# Editing a nanobody against an IS200-like transposase domain

The surface covered by this nanobody, on the Transposase IS200-like domain-containing protein, consisted of a largely hydrophobic strand, the loop after it, and flanking helices that carried some charged side chains.

Target sequence: MSRKPRIEYRGAVYHVMNRGDRGGKTCKDKLDYELFLSAMDEVCERTGWRLHAYVLLPNHFHWLLETPEANLVLGMKWFLGAYSQRFNARHGQRGHVFQGRYKAVVIESDSGAYFETVSTFPVLARA

Starting nanobody: QVQLVESGGGLVQAGGSLRLSCAASGSISSIYRMGWYRQAPGKQRELVATISDDGEITYADSVKGRFTISRDNAKNTVYLQMNSLKPEDTAVYYCRHIVQLGPAYLMYWGQGTQVTVSS

Structure prediction before any mutation:
């Protein structure tokens, strides 16, 4: 198996996405949403991440994420693990909550690419 | 689209008061959480206060007893009453809302309003 290396550098901005394992829900109710947001706050505190925008759906999420330090992989590992553990504990479940490989696309630093990305989030929310 | 517009910032002497407002406009199903954050020069943006749709309120320790968050649901507006202001409260204040649009939750920031507290 060959996974592409992640691009990491100081100040990088990404469009990050992952979805539930086999299309399953990652947030089943308001309390799951609160756990998800709490984990997002925690990873930002741990990593120095800046979340510029996001949309959270029951079975996937999208973030516009800035990494002032080159720590995308470290933070994502912590976040996906922490939330999965909490989700499974709350629901009495075991196994994968997310699909195994999240997507992270580097956004060019010019304001046009950033603006286009942010503009798509309301559309994604309606899908 | 949802837009958040802050107002009420300005220059005030230490010990004074200011009231910030943040009005949300656009197509909104409901607002899950409203909040205020601030960013002083050279520092990270930090939480000041939030108010959730169930009425739960959170304050940063540094502002407890001095700041009061409130909301007007009819106007989709959140307020921050800031009393007993100190020079260390000087910052750009941003409102942030988490809104519900259909099955999704989205986060929006305002553009910020400057608060300057002189000694």

Every structure and effect on binding described here was a computational best guess, and none was measured. Residues are numbered sequentially along each chain, without an antibody scheme.

At the start, the binder's CDR3 loop ran along the target strand, with Y105 and M107 forming backbone hydrogen bonds to target L56 and Y54. Y32 in CDR1 hydrogen-bonded to target E34, and D53 in CDR2 formed a salt bridge with target K30. Each trial was made from, and compared with, the best design so far, called the reference.

1. With D to N at position 53, P to L at 103 and Y to D at 105, the binder was predicted to grip the target far worse. It could not be placed reliably, so its contacts were unknown. The edits removed the charge facing target K30 and the rings resting against target P58 and Y33, and any of these losses could have mattered.

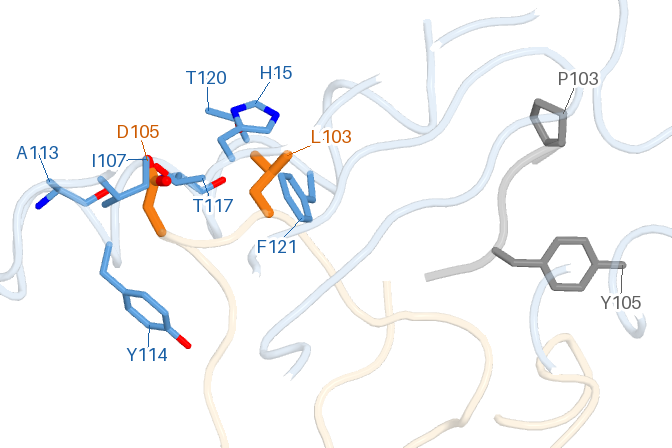
P to L at 103 and Y to D at 105 are overlaid on the reference pose, with old side chains gray, new ones orange and target residues, including Y114, T117 and F121, blue. These views use one predicted model apiece and draw its polar contacts as dashes; only those that persist from model to model count as bonds in the text.

2. With Y to L at position 32, P to D at 103, Y to W at 105 and L to F at 106, the modelled binder appeared to bind less tightly. The pose shifted, L32 lost the hydrogen bond to target E34, and D103 only grazed target Y33 and P58. W105 reached more of the helix, so a useful edit may have been hidden among harmful ones.

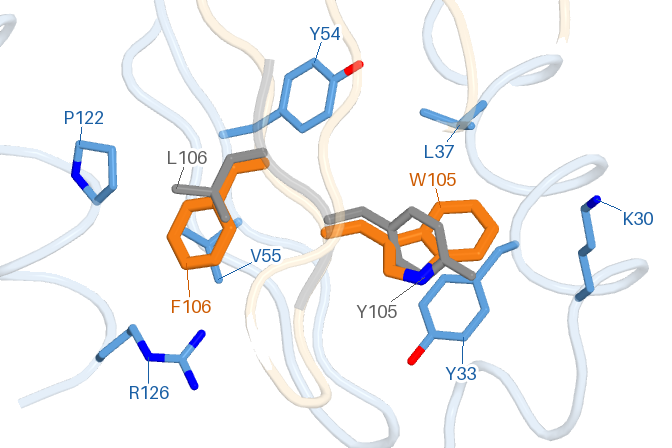
Y to W at 105 and L to F at 106 are shown with target K30, Y33, L37, V55 and P122.

3. By the model's reckoning, the variant with I to V at position 98, L to R at 101, Y to Q at 105 and M to W at 107 was a far weaker binder. No dependable pose emerged. Both strand-pairing residues had changed: glutamine gave up the ring against target Y33, and tryptophan may have been too bulky beside target H52, A53 and Y54.

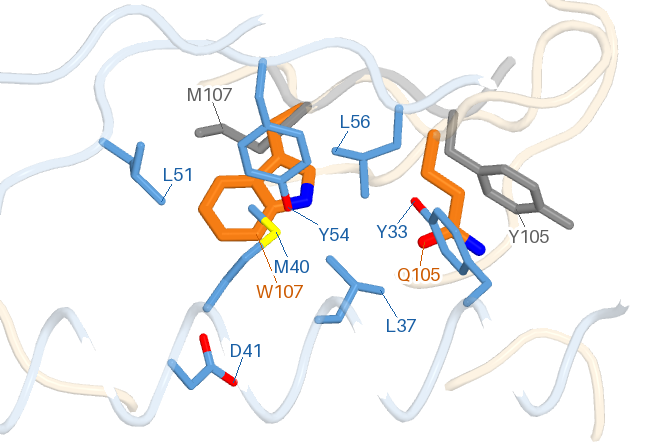
M to W at 107 and Y to Q at 105 are overlaid on the reference pose near target Y33, L51, Y54 and L56.

4. This trial examined M to Q at position 34, Y to W at 105 and L to M at 106. Predicted binding was enhanced, and the variant became the reference. Where tyrosine had rested against target Y33, W105 also reached target K30, L37 and L56 while keeping its backbone bond. M106 stayed against target V55, P122 and A125 but left F121, and binder position 34 made no lasting contact. The broader ring plausibly buried more nonpolar surface, although its effect was not isolated.

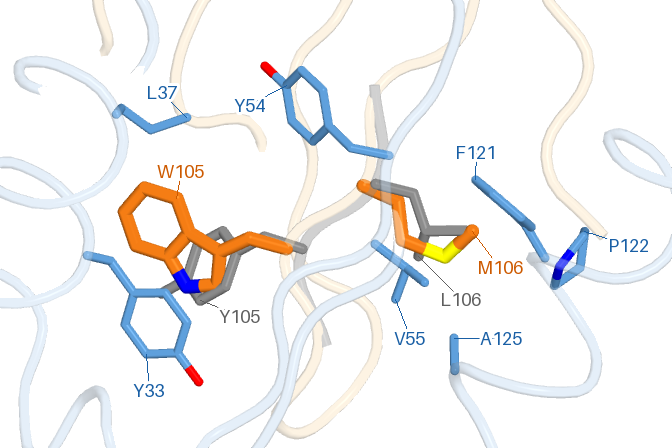
Y to W at 105 and L to M at 106 are shown with target Y33, L37, V55, P122 and A125.

5. For the variant with L to Y at position 101 and P to E at 103, computed affinity rose, making it the new reference. Neither residue at 101 held a steady contact. E103, like the proline, lay against target P58 and bonded through its backbone to target Y33. Binder W105 lost its packing against target L56, as did M106 against target P122, so the contacts did not explain the gain.

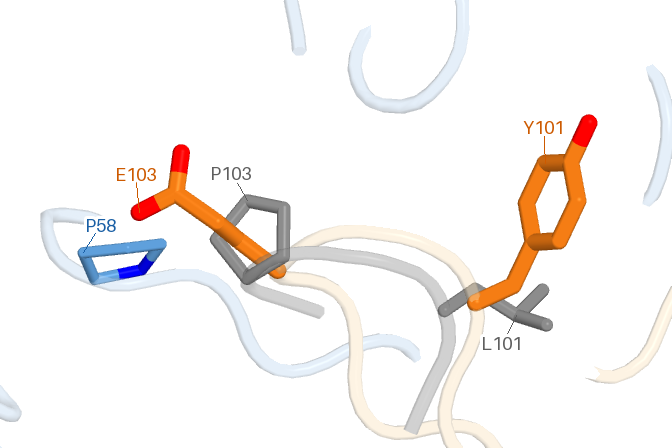
P to E at 103 and L to Y at 101 are shown with target P58.

6. The variant with S to D at position 29, S to N at 52, R to K at 96 and V to I at 99 showed improved predicted binding and was carried forward as the reference. None of the new side chains held onto the target, and the old R96 had only brushed target Y54. Elsewhere, binder I98 settled against target L37, M107 reached target L51, and framework W109 hydrogen-bonded to that leucine's backbone. The benefit may have been indirect, through a better seating of CDR3.

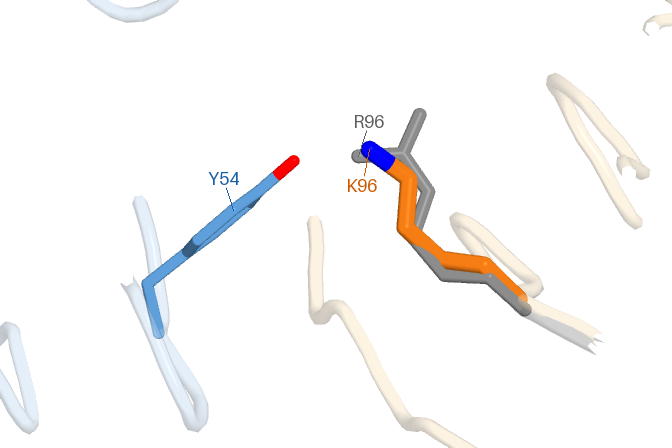
R to K at 96 is shown with target Y54.

7. With D to E at position 53, G to H at 102, W to Q at 105 and M to I at 107, the binder was expected to grip worse. E53 kept the charge but lost the salt bridge to target K30. The binder took a different pose, with Q105 pairing to target Y54 instead of L56, and I107 to target H52 instead of Y54. This suggested that side chains help set the register of backbone pairing.

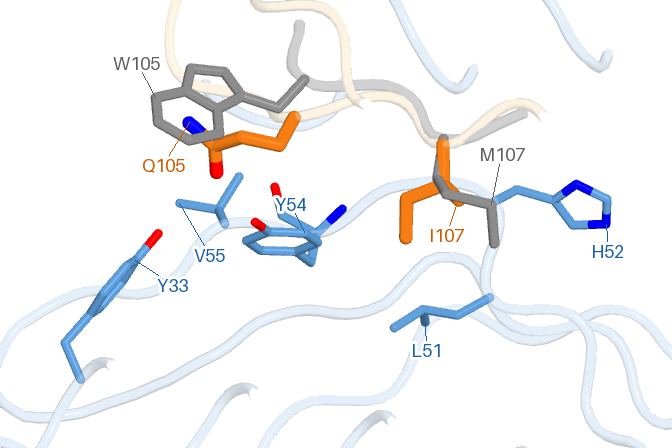
W to Q at 105 and M to I at 107 are shown near target Y33, H52 and Y54, with the old binder laid onto the new pose.

8. With Y to T at position 101, G to P at 102 and Y to F at 108, the binder appeared in the prediction to bind less tightly. F108 sat more firmly against target P122, but binder E103 lost its contacts with target Y33 and P58. Replacing flexible glycine with proline may have bent the loop unfavorably.

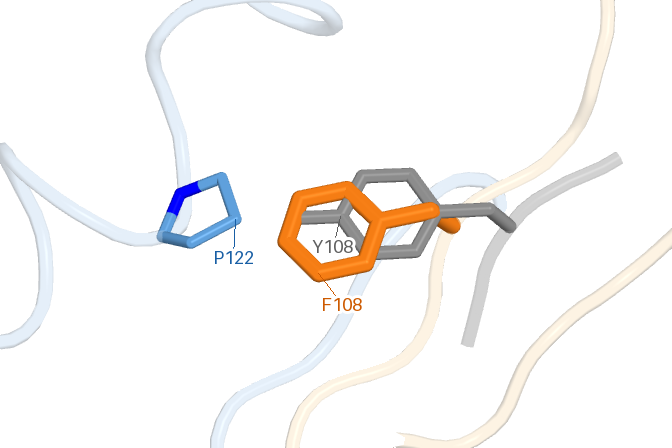
Y to F at 108 is shown with target P122.

9. As modelled, the variant with R to S at position 33, Y to E at 101 and M to N at 107 was a far weaker binder, with no trustworthy pose. Of the replaced residues, only M107 had been closely engaged, against target L51, A53 and Y54. A short, polar asparagine probably suited that hydrophobic patch poorly.

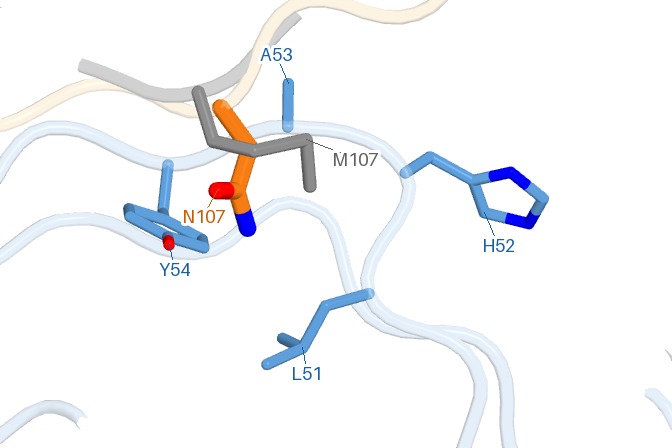
M to N at 107 is overlaid on the reference pose beside target L51, H52, A53 and Y54.

10. Here the edits were Y to Q at position 101, E to D at 103, W to Y at 105 and M to F at 106. Computed binding was greatly diminished. D103 kept the old contacts, and Q101 and F106 reached target R126. However, Y105 no longer covered target K30 and L37, and binder Y32 lost its bond to target E34. The added contacts apparently could not offset a poorer hold on this helix.

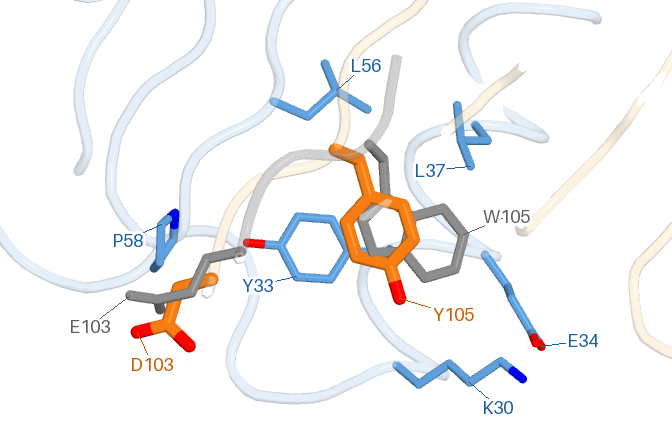
W to Y at 105 and E to D at 103 are shown with target K30, Y33, L37 and P58.

11. For the variant with Y to L at position 32, D to S at 53, Y to N at 101 and A to Y at 104, predicted affinity fell sharply. L32 still lay along the helix, but without a hydrogen bond, and S53 traded the salt bridge with target K30 for a hydrogen bond to target E34. Y104 pressed against target V55 and L57. Its bulk may have displaced its neighbors, since E103 left target Y33 and P58, and W105 left target L37.

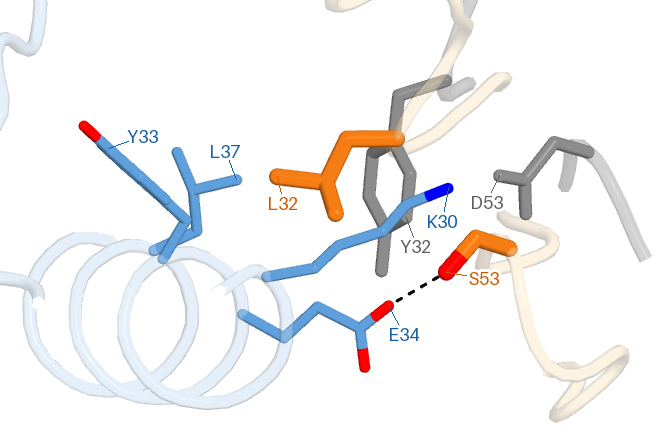
Y to L at 32 and D to S at 53 are shown with target K30, Y33, E34 and L37.

12. The variant with Y to H at position 32, Y to M at 101, G to H at 102 and A to R at 104 showed greatly reduced binding in the model. Tyrosine had spanned target K30, E34 and L37, whereas H32 only skimmed K30. R104 met target V55 and L57, and binder R33 gained a salt bridge to target D41, but binder M107 and W109 let go of target L51. Losses on both helix and strand probably outweighed the gains.

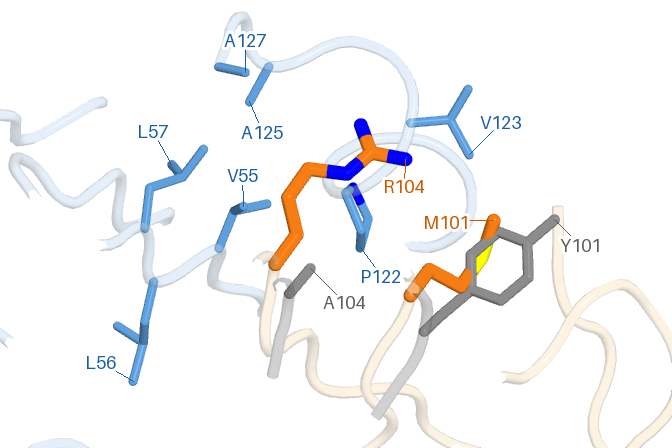
A to R at 104 and Y to M at 101 are shown with target V55, L57, P122 and A125.

13. With R to S at position 33, Y to L at 101, W to Y at 105 and Y to G at 108, the binder was predicted to grip far worse. The pose shifted, bringing binder V2, I99 and M106 against target F121. Meanwhile Y105 fell short of target K30 and L37, binder I98 left target L37, and Y32 lost its bond to target E34. As in trial 10, the smaller ring may have anchored the helix less well.

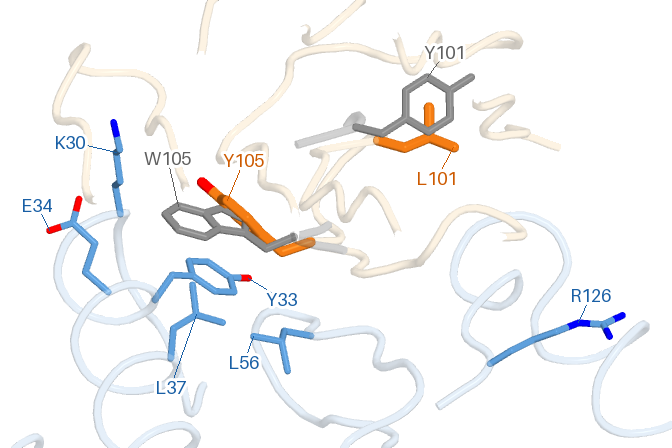
W to Y at 105 and Y to L at 101 are shown with target K30, Y33, L37 and R126.

14. With Y to L at position 32 and M to F at 106, the binder appeared to bind less tightly in the model. F106 touched target V55 and P122 as methionine had, while L32 had no stable contact. Losing the tyrosine seemed the likelier cause, and a new salt bridge from binder R33 to target E34 did not appear to compensate.

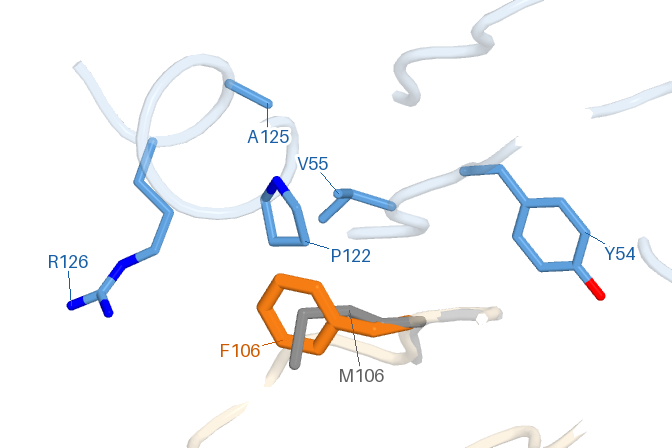
M to F at 106 is shown with target V55, P122, A125 and R126.

15. By the model's estimate, the variant with D to E at position 29, Y to F at 32 and Y to T at 101 was a weaker binder. F32 still covered target K30, E34 and L37 but lacked the hydroxyl that had bonded to E34, which suggested that this bond mattered. The other edited residues made little or no contact, although binder M107 and W109 also lost their hold on target L51.

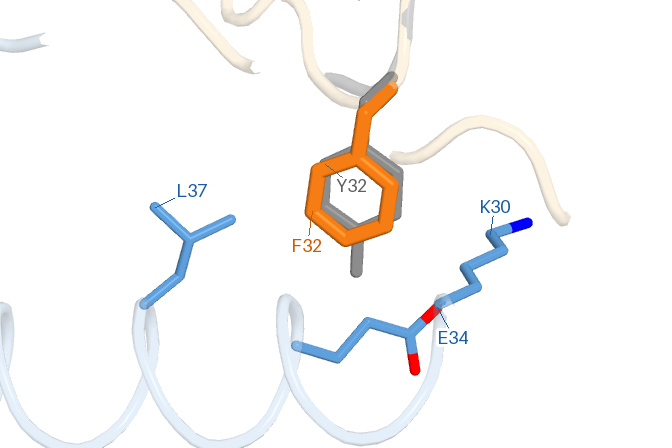
Y to F at 32 is shown with target K30, E34 and L37.

16. This trial examined Y to R at position 32 and I to L at 98. Predicted binding was diminished. R32 gave up the tyrosine's contacts and put a positive charge near target K30, where repulsion was likely. L98 kept target L37 and added Y54, while binder M107 and W109 lost contacts around target L51 and H52.

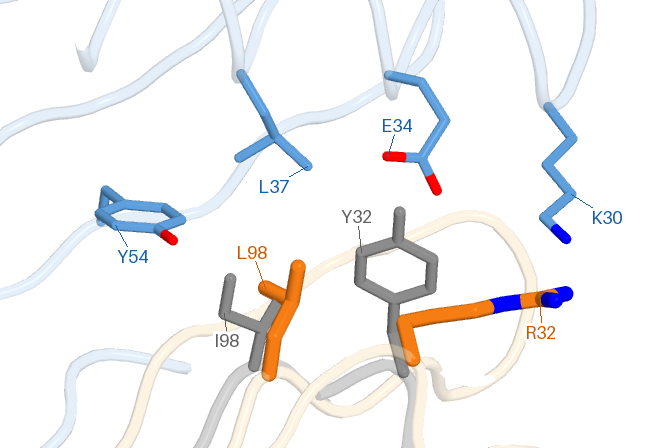
Y to R at 32 and I to L at 98 are shown with target K30, E34, L37 and Y54.

17. For the variant with Y to S at both positions 32 and 101, computed affinity fell steeply. Serine retained a hydroxyl at 32 but was presumably too short to reach target E34 or cover the helix. S101 only grazed target R126, and the contacts around target L51 and H52 again gave way.

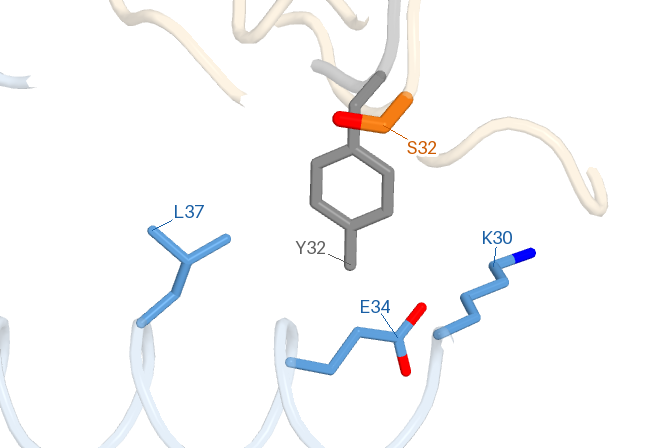
Y to S at 32 is shown with target K30, E34 and L37.

18. The variant with R to H at position 33, D to Y at 53, I to Y at 98 and Y to W at 108 showed much reduced predicted binding. Its placement was too uncertain to read contacts from. The edits removed the acidic partner of target K30, and a larger ring at 98 may have crowded target L37.

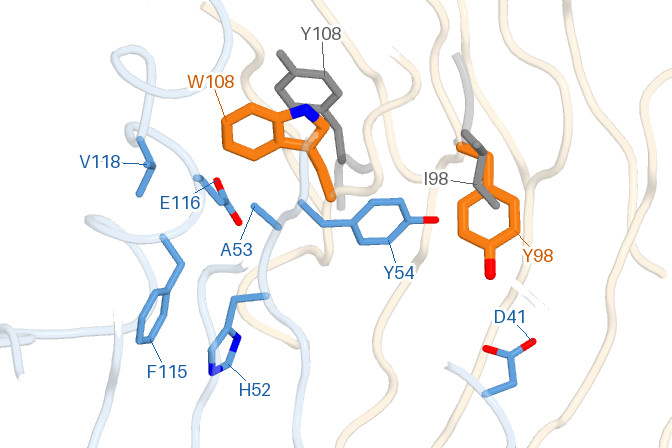
I to Y at 98 and Y to W at 108 are overlaid on the reference pose near target D41, H52, Y54 and F115.

The best design overall came from trial 6 and was predicted to bind far better than the start, with a confidently modelled interface. It combined the edits of trials 4, 5 and 6.

Final nanobody: QVQLVESGGGLVQAGGSLRLSCAASGSIDSIYRQGWYRQAPGKQRELVATINDDGEITYADSVKGRFTISRDNAKNTVYLQMNSLKPEDTAVYYCKHIIQYGEAWMMYWGQGTQVTVSS

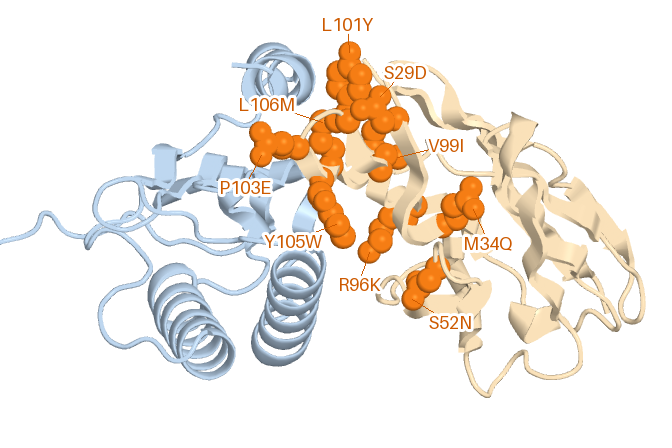
The final complex is shown with the target pale blue, the binder pale orange and the side chains that differ from the start as orange spheres.

Along the target strand, the predictions favored backbone pairing from binder positions 105 and 107, supported by hydrophobic side chains. Tryptophan at 105 spanned target K30, Y33 and L37, and flexible methionines at 106 and 107 fitted against target V55 and P122, and L51, A53 and Y54, respectively. Binder E103 and W109 held the two ends of this stretch. On the helix, the predictions favored tyrosine at 32, for both its ring and its bond to target E34, aspartate at 53 opposite target K30, and isoleucine at 98 against target L37.

They disfavored variants that replaced binder Y32, D53 or M107, put smaller or polar residues at 105, added bulk at 104, used phenylalanine at 106, or gave up glycine at 102. Because edits always came in groups, each of these preferences remained an inference.